Researcher: The target is an anti-sigma factor antagonist from Pseudonocardiaceae: MRDTCVIALTTATIRTADRDGAAVVAVTGEIDMTNRGPVLALLTAELDQHPEALVIDLTKTDFFGTTGIRVLLETARHAADLGIDMAVATDQRAVLRPLRITELDESLNIHPTVQLALDAVQPAKEPSTT

The starting minibinder is: MEEFIKIFRERAKEALKENSDKKGLPLRLEIGEFLIDFLEEFLEKKGLQKNFDEYARVGVKIIKEVEKELN

In silico complex, binder last:
């Protein structure tokens, strides 16, 4: 509860939380031209706080177009520049289909649930000593 | 479609050469942004937005072909 921030936009609600050092940013609704700027600014601000990882939760996003893809790509670039692992959580066909057609799903570390996405970025596992 | 292929291939070669110092994820993110930007601009200008899937698949194939050519 204390770790949750809620930002209401015209077509989307954004919730942020901390999960053991990972920032989790959940989007309900859709990312479009009307909220692209604020959504990207929020994701950038979370990364600039230097979390151990970032998970973008799109499990409740029911529309996803090129605007959403751009937000993911720009966020992934910023995360990579800062050395922060990023994952995307979604099992929504509306999100997966355009990413698969462009083969960007392979670049965005996508998992079907938030917990699986968190497992993928936390903790970064060293191989066990021999 | 022939116009798309000709123009996109030239632009893809330029994008890959401009990013020849990148590998892995940084490279794929740059090329992904290029693909999305080009698709949006081309399809909007030609009134072909509903053909996104077809053009996107062709664009991906061209990128792979150019990557092999520039090896």
């Amino acid at each position: 509860m204390r770790d949750t921030c809620v930002i209401a936009l015209t077509t989307a609600t954004i919730r942020t939380a901390d999960r053991d050092g990972a920032a989790v940013v959940a989007v309900t609704g859709e990312i479009d031209m009307t909220n692209r700027g604020p959504v990207l600014a929020l994701l950038t601000a979370e990364l600039d706080q230097h979390p151990e990882a970032l998970v973008i939760d799109l499990t409740k996003t029911d529309f996803f177009g090129t605007t959403g893809i751009r937000v993911l790509l720009e966020t992934a670039r910023h995360a990579a520049d800062l050395g922060i692992d990023m994952a995307v959580a979604t099992d929504q066909r509306a999100v997966l289909r355009p990413l698969r057609i462009t083969e960007l799903d392979e670049s965005l570390n996508i998992h079907p649930t938030v917990q699986l996405a968190l497992d993928a970025v936390q903790p970064a596992k060293e191989p066990s000593t021999t | 479609m022939e116009e798309f292929i000709k123009i996109f291939r030239e632009r893809a070669k330029e994008a890959l050469k401009e990013n020849s110092d990148k590998k892995g994820l940084p490279l794929r993110l740059e090329i992904g942004e290029f693909l999305i930007d080009f698709l949006e601009e081309f399809l909007e200008k030609k009134g072909l937005q509903k053909n996104f899937d077809e053009y996107a698949r062709v664009g991906v194939k061209i990128i792979k072909e150019v990557e092999k050519e520039l090896n």

Modeller: All structures and binding effects here are computed, not measured.

Researcher: The first trial makes p.Pro26Glu and p.Glu33Phe in the binder. Pro26 has no lasting target contact, while Glu33 lies against target Leu73 and forms a salt bridge with target Arg77. Would you expect these mutations to destabilise the complex?

Modeller: No, it is predicted to be stabilised, and this becomes the running best. Binder Phe33 rests on target Leu73, Glu74 and Arg77. Covering their carbon-rich portions may be worth more than the salt bridge, though the two mutations aren't separated.

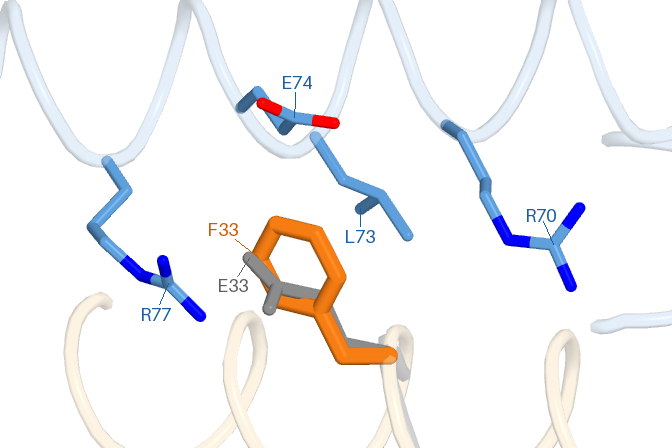
Binder p.Glu33Phe, old side chain gray and new orange, with target Arg70, Leu73, Glu74 and Arg77 in blue. Dashes in these pictures mark polar contacts in a single prediction; some don't hold up in repeat predictions, and the text doesn't count them.

Researcher: Good or bad for binding: p.Phe33Trp, p.Ile36Leu and p.Arg57Leu? Besides Phe33's contacts, Ile36 meets target Ile69, Arg70 and Leu104, and Arg57 meets target Ile101.

Modeller: Very bad, by the prediction, so none is kept. Trp33 trades target Arg77 for Arg70, Leu36 retains only target Ile69, and Leu57 still meets target Ile101. Leucine's different branching or tryptophan's bulk may spoil the fit.

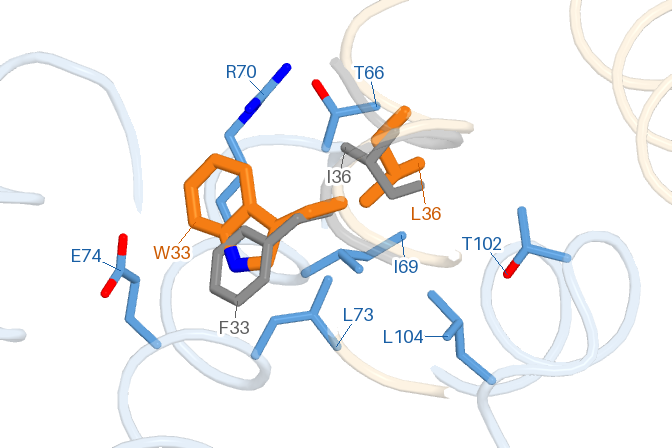
Binder p.Ile36Leu and p.Phe33Trp with target Thr66, Ile69, Arg70, Leu73, Glu74, Thr102 and Leu104.

Researcher: Do p.Ile5Arg, p.Phe33Leu and p.Lys46Tyr weaken or strengthen binding? Of the old residues, only Phe33 engages the target, at Leu73, Glu74 and Arg77.

Modeller: Neither; predicted binding is about steady, and the running best stands. Binder Leu33 keeps target Leu73 and Arg77, while the other two stay off the interface. An aromatic ring seems dispensable here.

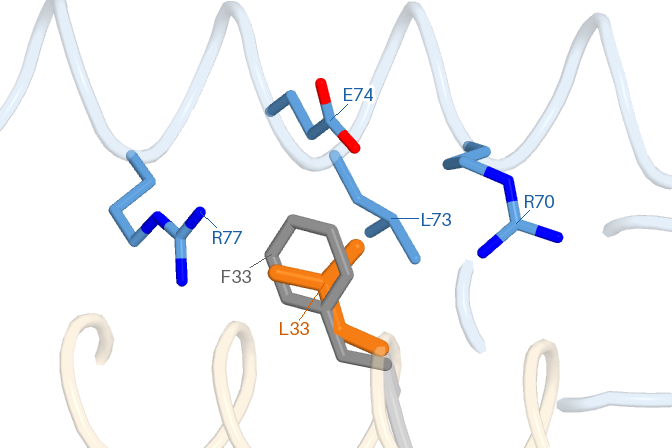
Binder p.Phe33Leu with target Arg70, Leu73, Glu74 and Arg77.

Researcher: Do p.Glu30Lys and p.Ile36Phe weaken the interaction? Glu30 pairs with target Arg77, and Ile36 sits against target Ile69, Arg70 and Leu104.

Modeller: Yes, the modelled interaction weakens, and both are dropped. Lys30 puts a positive charge beside target Arg77. Phe36 reaches more of the target, including Pro98 and Thr102, but binder Phe33, Phe52 and Val60 lose target Arg77, Thr102 and Glu103, respectively. Repulsion and crowding could both contribute.

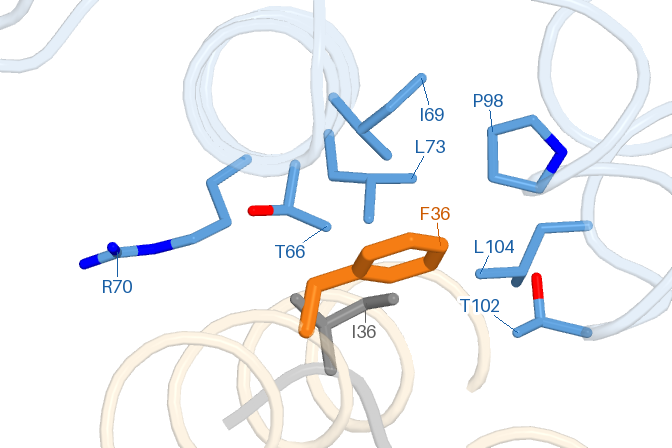
Binder p.Ile36Phe with target Thr66, Ile69, Arg70, Leu73, Pro98, Thr102 and Leu104.

Researcher: Weaker or stronger: the binder with p.Gly32Ile and p.Asp53Met? Gly32 grazes target Leu73 and Leu104; Asp53 bridges to target Arg97 and touches target Ile101.

Modeller: Far weaker in the prediction, so neither stays. No reliable bound arrangement emerges, which leaves the cause uncertain. Isoleucine may not fit where glycine does, and methionine cannot form the salt bridge.

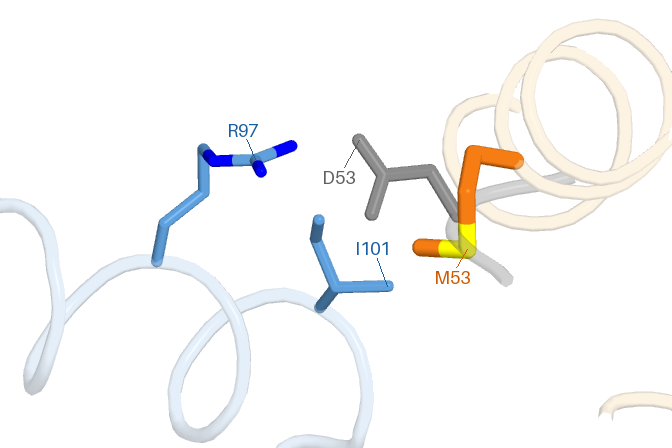
Binder p.Asp53Met, overlaid on the earlier design's pose, with target Arg97 and Ile101.

Researcher: True or false: p.Glu30Tyr and p.Phe52Gln would cost some binding. Glu30 has its bridge to target Arg77, and Phe52 covers target Thr66 and Thr102.

Modeller: True, predicted binding falls, and the running best holds. Tyr30 makes no lasting contact, Gln52 only brushes target Thr66, and binder Ile36 loses target Leu104. Lost charge pairing may be responsible, perhaps along with thinner packing.

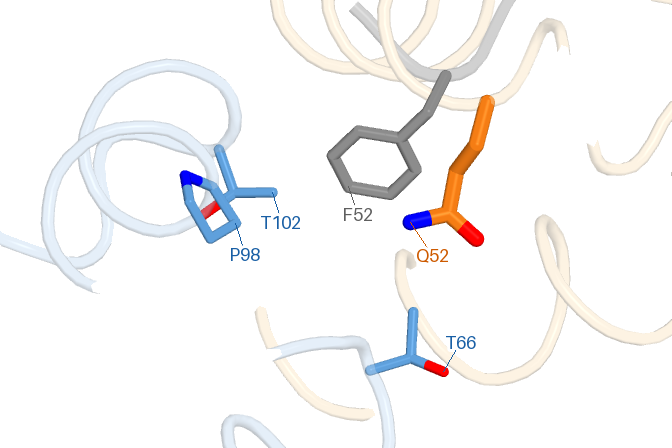
Binder p.Phe52Gln with target Thr66, Pro98 and Thr102.

Researcher: Would you expect p.Leu25Thr, p.Ile36Tyr and p.Asp53Tyr to destabilise the complex? Leu25 touches target Ser107; Ile36, target Ile69, Arg70 and Leu104; and Asp53, target Arg97 and Ile101.

Modeller: Yes, it is predicted to be greatly destabilised, so all are discarded. Thr25 scarcely reaches target Ser107. Tyr36 hydrogen-bonds to target Thr102, which binder Phe52 loses. Tyr53 lies on target Pro98 and Ile101 without the salt bridge. The new contacts apparently cannot repay the lost ones.

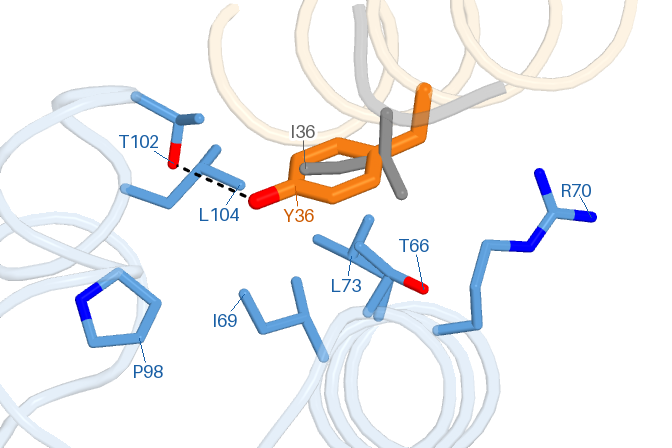
Binder p.Ile36Tyr with target Thr66, Ile69, Arg70, Leu73, Pro98, Thr102 and Leu104.

Researcher: Good or bad for binding: p.Phe33Asp and p.Asp53Val? Phe33 covers target Leu73, Glu74 and Arg77, while Asp53 engages target Arg97 and Ile101.

Modeller: Bad, with a large computed loss, and neither is kept. Asp33 bridges to target Arg77 but gives up the packing; Val53 keeps target Ile101 but loses the bridge. This suggests that the first site prefers a hydrophobic group, the second an acid, or both.

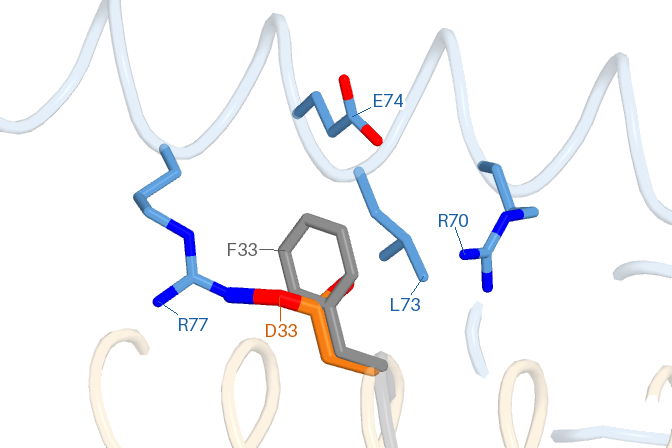
Binder p.Phe33Asp with target Arg70, Leu73, Glu74 and Arg77.

Researcher: Do p.Asp37Asn and p.Phe52Ile weaken or strengthen binding? Asp37 forms a salt bridge with target Arg70, and Phe52 rests on target Thr66 and Thr102.

Modeller: Neither; modelled binding hardly moves, and the running best remains. Asn37 hydrogen-bonds to target Arg70, Ile52 just skims target Thr66, and binder Ile36 loses target Leu104. The charge at binder position 37 looks optional, and a smaller hydrophobic group may suffice at 52.

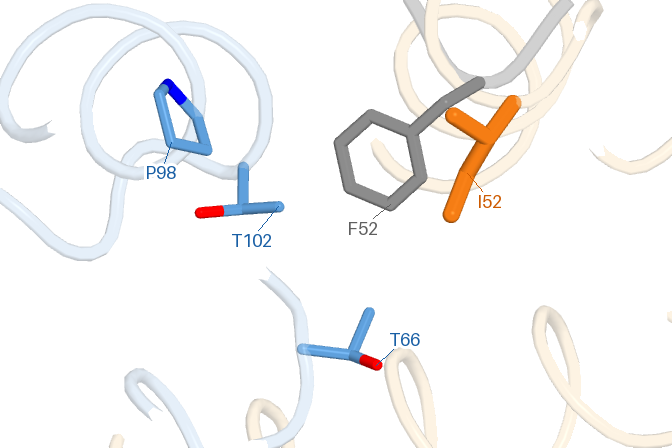
Binder p.Phe52Ile with target Thr66, Pro98 and Thr102.

Researcher: Do p.Phe33Tyr and p.Phe52Ala weaken the interaction? The first ring covers target Leu73, Glu74 and Arg77, the second target Thr66 and Thr102.

Modeller: Yes, it is predicted to weaken sharply, so both are dropped. Tyr33 hydrogen-bonds to target Arg70 and leaves target Leu73 and Arg77. Binder Leu29 also loses that Arg77, and Ala52 has no lasting contact. The hydroxyl may draw the ring off its patch, while alanine is probably too short.

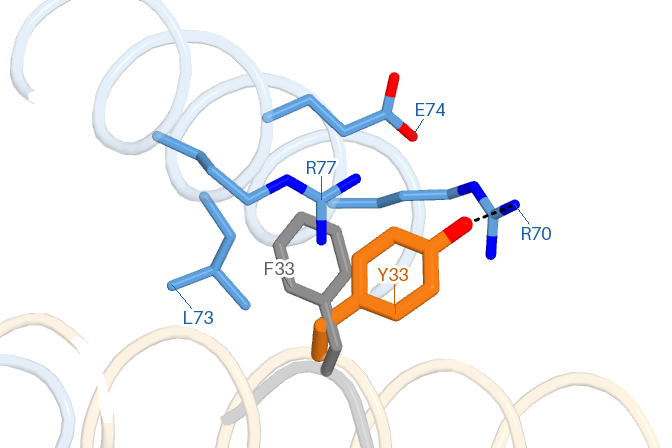
Binder p.Phe33Tyr with target Arg70, Leu73, Glu74 and Arg77.

Researcher: Weaker or stronger: the binder with p.Phe33Leu and p.Glu54Gln? Phe33 sits on that same patch, and Glu54 is off the interface.

Modeller: Neither, as modelled, so the running best is unchanged. Leu33 again holds target Leu73 and Arg77, and Gln54 stays uninvolved. Leucine appears to supply the packing that matters.

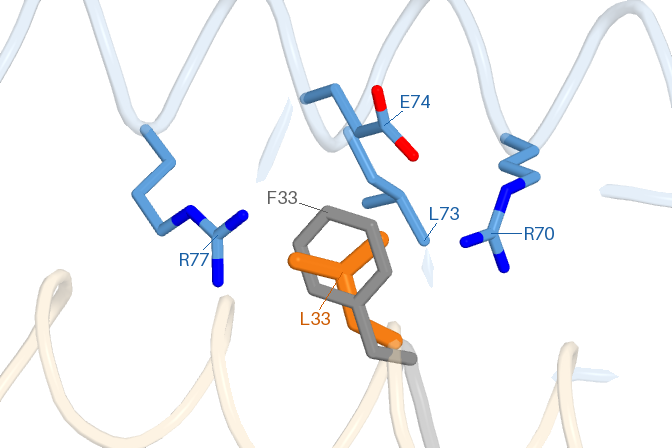
Binder p.Phe33Leu with target Arg70, Leu73, Glu74 and Arg77.

Researcher: True or false: p.Glu30Asp and p.Leu35Met would cost some binding. Glu30 pairs with target Arg77, and Leu35 touches target Thr102.

Modeller: True, predicted binding drops, and neither stays. Yet Asp30 keeps the salt bridge and Met35 keeps the packing, so the contacts don't explain the loss.

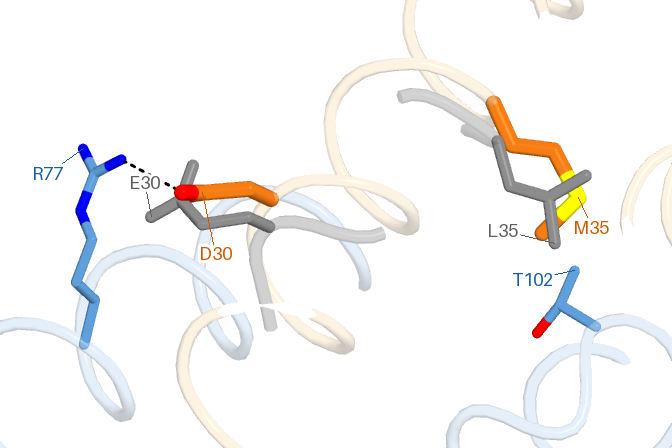
Binder p.Leu35Met and p.Glu30Asp with target Arg77 and Thr102.

Researcher: Would you expect p.Glu30Arg, p.Glu40Asp and p.Val60Ile to destabilise the complex? Glu30 bridges to target Arg77, Glu40 hydrogen-bonds to target Thr66 and bridges to target Arg70, and Val60 meets target Thr102 and Glu103.

Modeller: Yes, destabilisation is predicted, and all are set aside. Asp40 and Ile60 keep their partners, whereas Arg30 loses contact. The missing charge pair is the likeliest cause, though it isn't isolated.

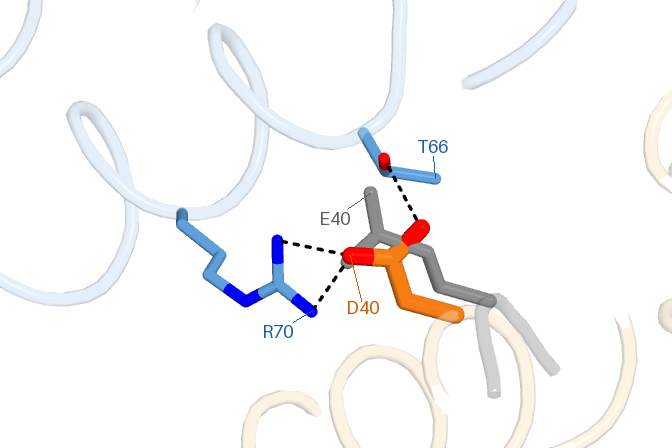
Binder p.Glu40Asp with target Thr66 and Arg70.

Researcher: Good or bad for binding: p.Phe33Leu, p.Leu35Phe and p.Asp37Tyr? Phe33 covers target Leu73, Glu74 and Arg77, Leu35 touches target Thr102, and Asp37 pairs with target Arg70.

Modeller: Good, by the prediction, and all three enter the running best. Leu33 and Phe35 keep those partners, although binder Leu29 loses target Arg77. Tyr37 lies along target Arg70 and hydrogen-bonds to target Glu74. Since Leu33 looks neutral elsewhere, the gain plausibly comes from Tyr37, the larger Phe35, or both.

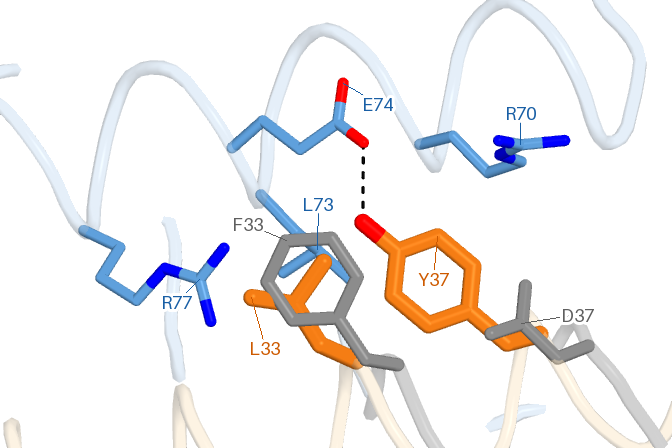
Binder p.Phe33Leu and p.Asp37Tyr with target Arg70, Leu73, Glu74 and Arg77.

Researcher: Do p.Glu26Lys and p.Gly47Glu weaken or strengthen binding? Neither old residue touches the target consistently.

Modeller: They strengthen predicted binding, and both join the running best. Lys26 reaches target Ala80, while Glu47 stays off the interface. A positive charge may also suit nearby target Asp81, and replacing glycine could steady the binder's third helix.

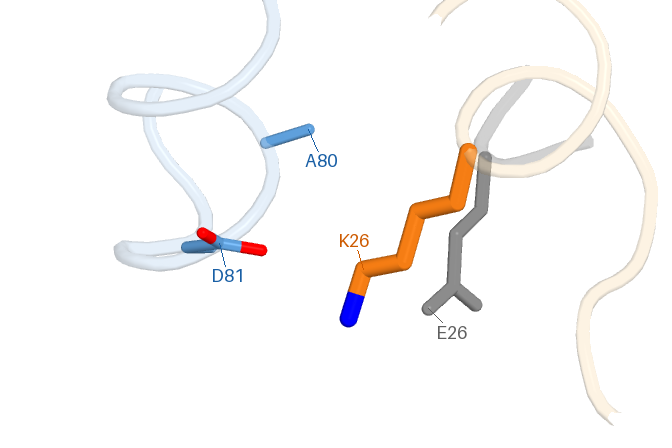
Binder p.Glu26Lys with target Ala80 and Asp81.

Researcher: Do p.Glu30Met and p.Lys64Leu weaken the interaction? The old residues form salt bridges with target Arg77 and Glu103, respectively.

Modeller: Yes, the computed interaction weakens, so neither is kept. Met30 leans on target Arg77, Leu64 hardly reaches target Glu103, and binder Ile36 loses target Leu104. Nonpolar contact seems a poor substitute for these charge pairs.

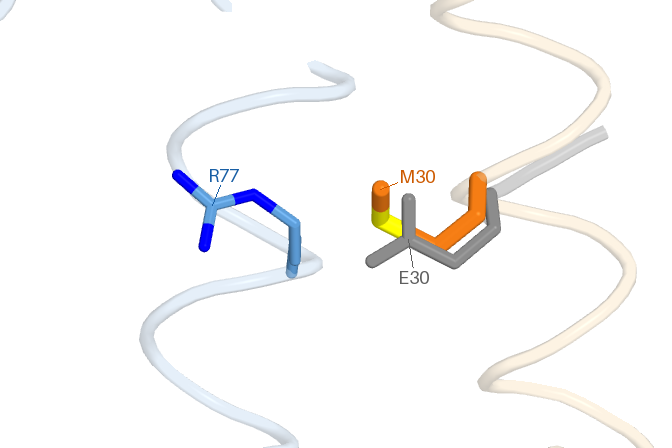
Binder p.Glu30Met with target Arg77.

Researcher: Weaker or stronger: the binder with p.Tyr37Asp and p.Glu67Leu? Tyr37 engages target Arg70 and Glu74, while Glu67 has no regular target partner.

Modeller: Much weaker, as predicted, and the running best stands. The binder cannot be placed reliably, so there are no contacts to interpret. Losing tyrosine's packing and hydrogen bond is one plausible cause.

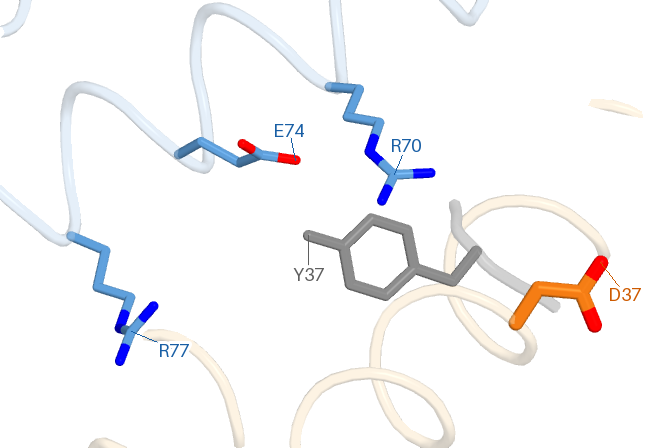
Binder p.Tyr37Asp with target Arg70, Glu74 and Arg77.

Researcher: True or false: p.Leu33Phe, p.Tyr37Asp and p.Glu40Asp would cost some binding. Leu33 touches target Leu73, Glu74 and Arg77; Tyr37, target Arg70 and Glu74; and Glu40, target Thr66 and Arg70.

Modeller: True, the predicted loss is large, and none is kept. Phe33 holds the same patch. Asp37 bridges to target Arg70 but misses target Glu74, while Asp40 keeps target Thr66 and loses its bridge. This again suggests Tyr37 matters, though the shorter acid at 40 may contribute.

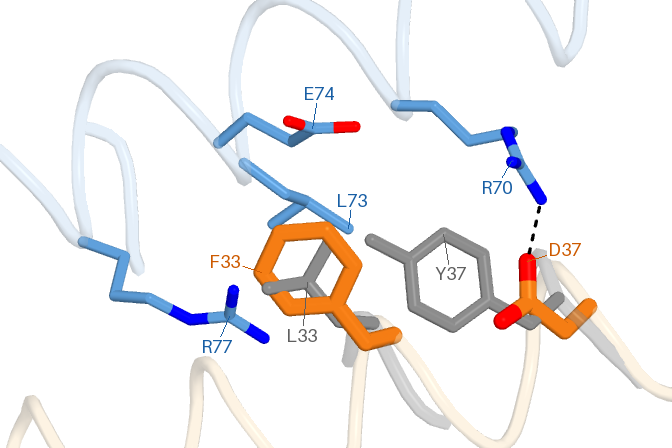
Binder p.Leu33Phe and p.Tyr37Asp with target Arg70, Leu73, Glu74 and Arg77.

Researcher: Which design is best overall?

Modeller: Relative to the start, it carries p.Pro26Lys, p.Glu33Leu, p.Leu35Phe, p.Asp37Tyr and p.Gly47Glu. Its predicted binding is far better, and its interface is confidently modelled. The sequence is: MEEFIKIFRERAKEALKENSDKKGLKLRLEIGLFFIYFLEEFLEKKELQKNFDEYARVGVKIIKEVEKELN

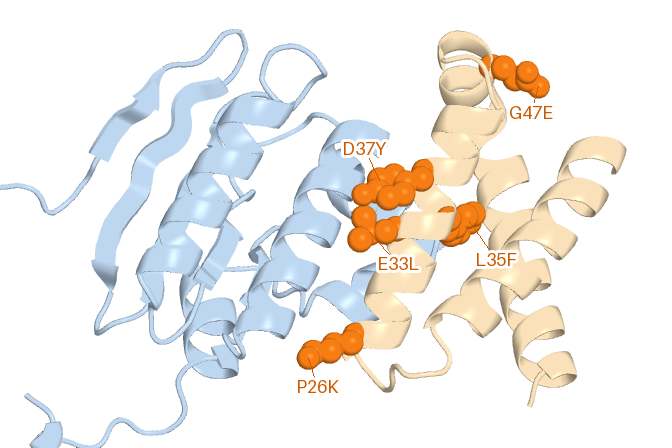
The final complex, target pale blue and binder pale orange, with side chains that differ from the start as orange spheres.

Researcher: What does this target want from a binder?

Modeller: The predictions favor well-fitted hydrophobic packing flanked by matched charges, though the mutations come in groups, so individual roles are inferred.

On the binder's second helix, they favor leucine or phenylalanine at 33 over target Leu73, isoleucine at 36 against target Ile69 and Leu104, and tyrosine at 37 across target Arg70 and Glu74. Glutamates at 30 and 40 pair with target Arg77 and Arg70. Binder Lys26 and Phe35 may help at target Ala80 and Thr102.

On the third helix, they favor a sizeable hydrophobic residue at 52 near target Thr66, with binder Asp53 and Lys64 pairing with target Arg97 and Glu103.

They disfavor variants that replace binder Glu30, Ile36 or Asp53, shorten Glu40, or return Tyr37 to aspartate. The same goes for isoleucine at 32, for tryptophan, tyrosine or aspartate at 33, and for alanine or glutamine at 52.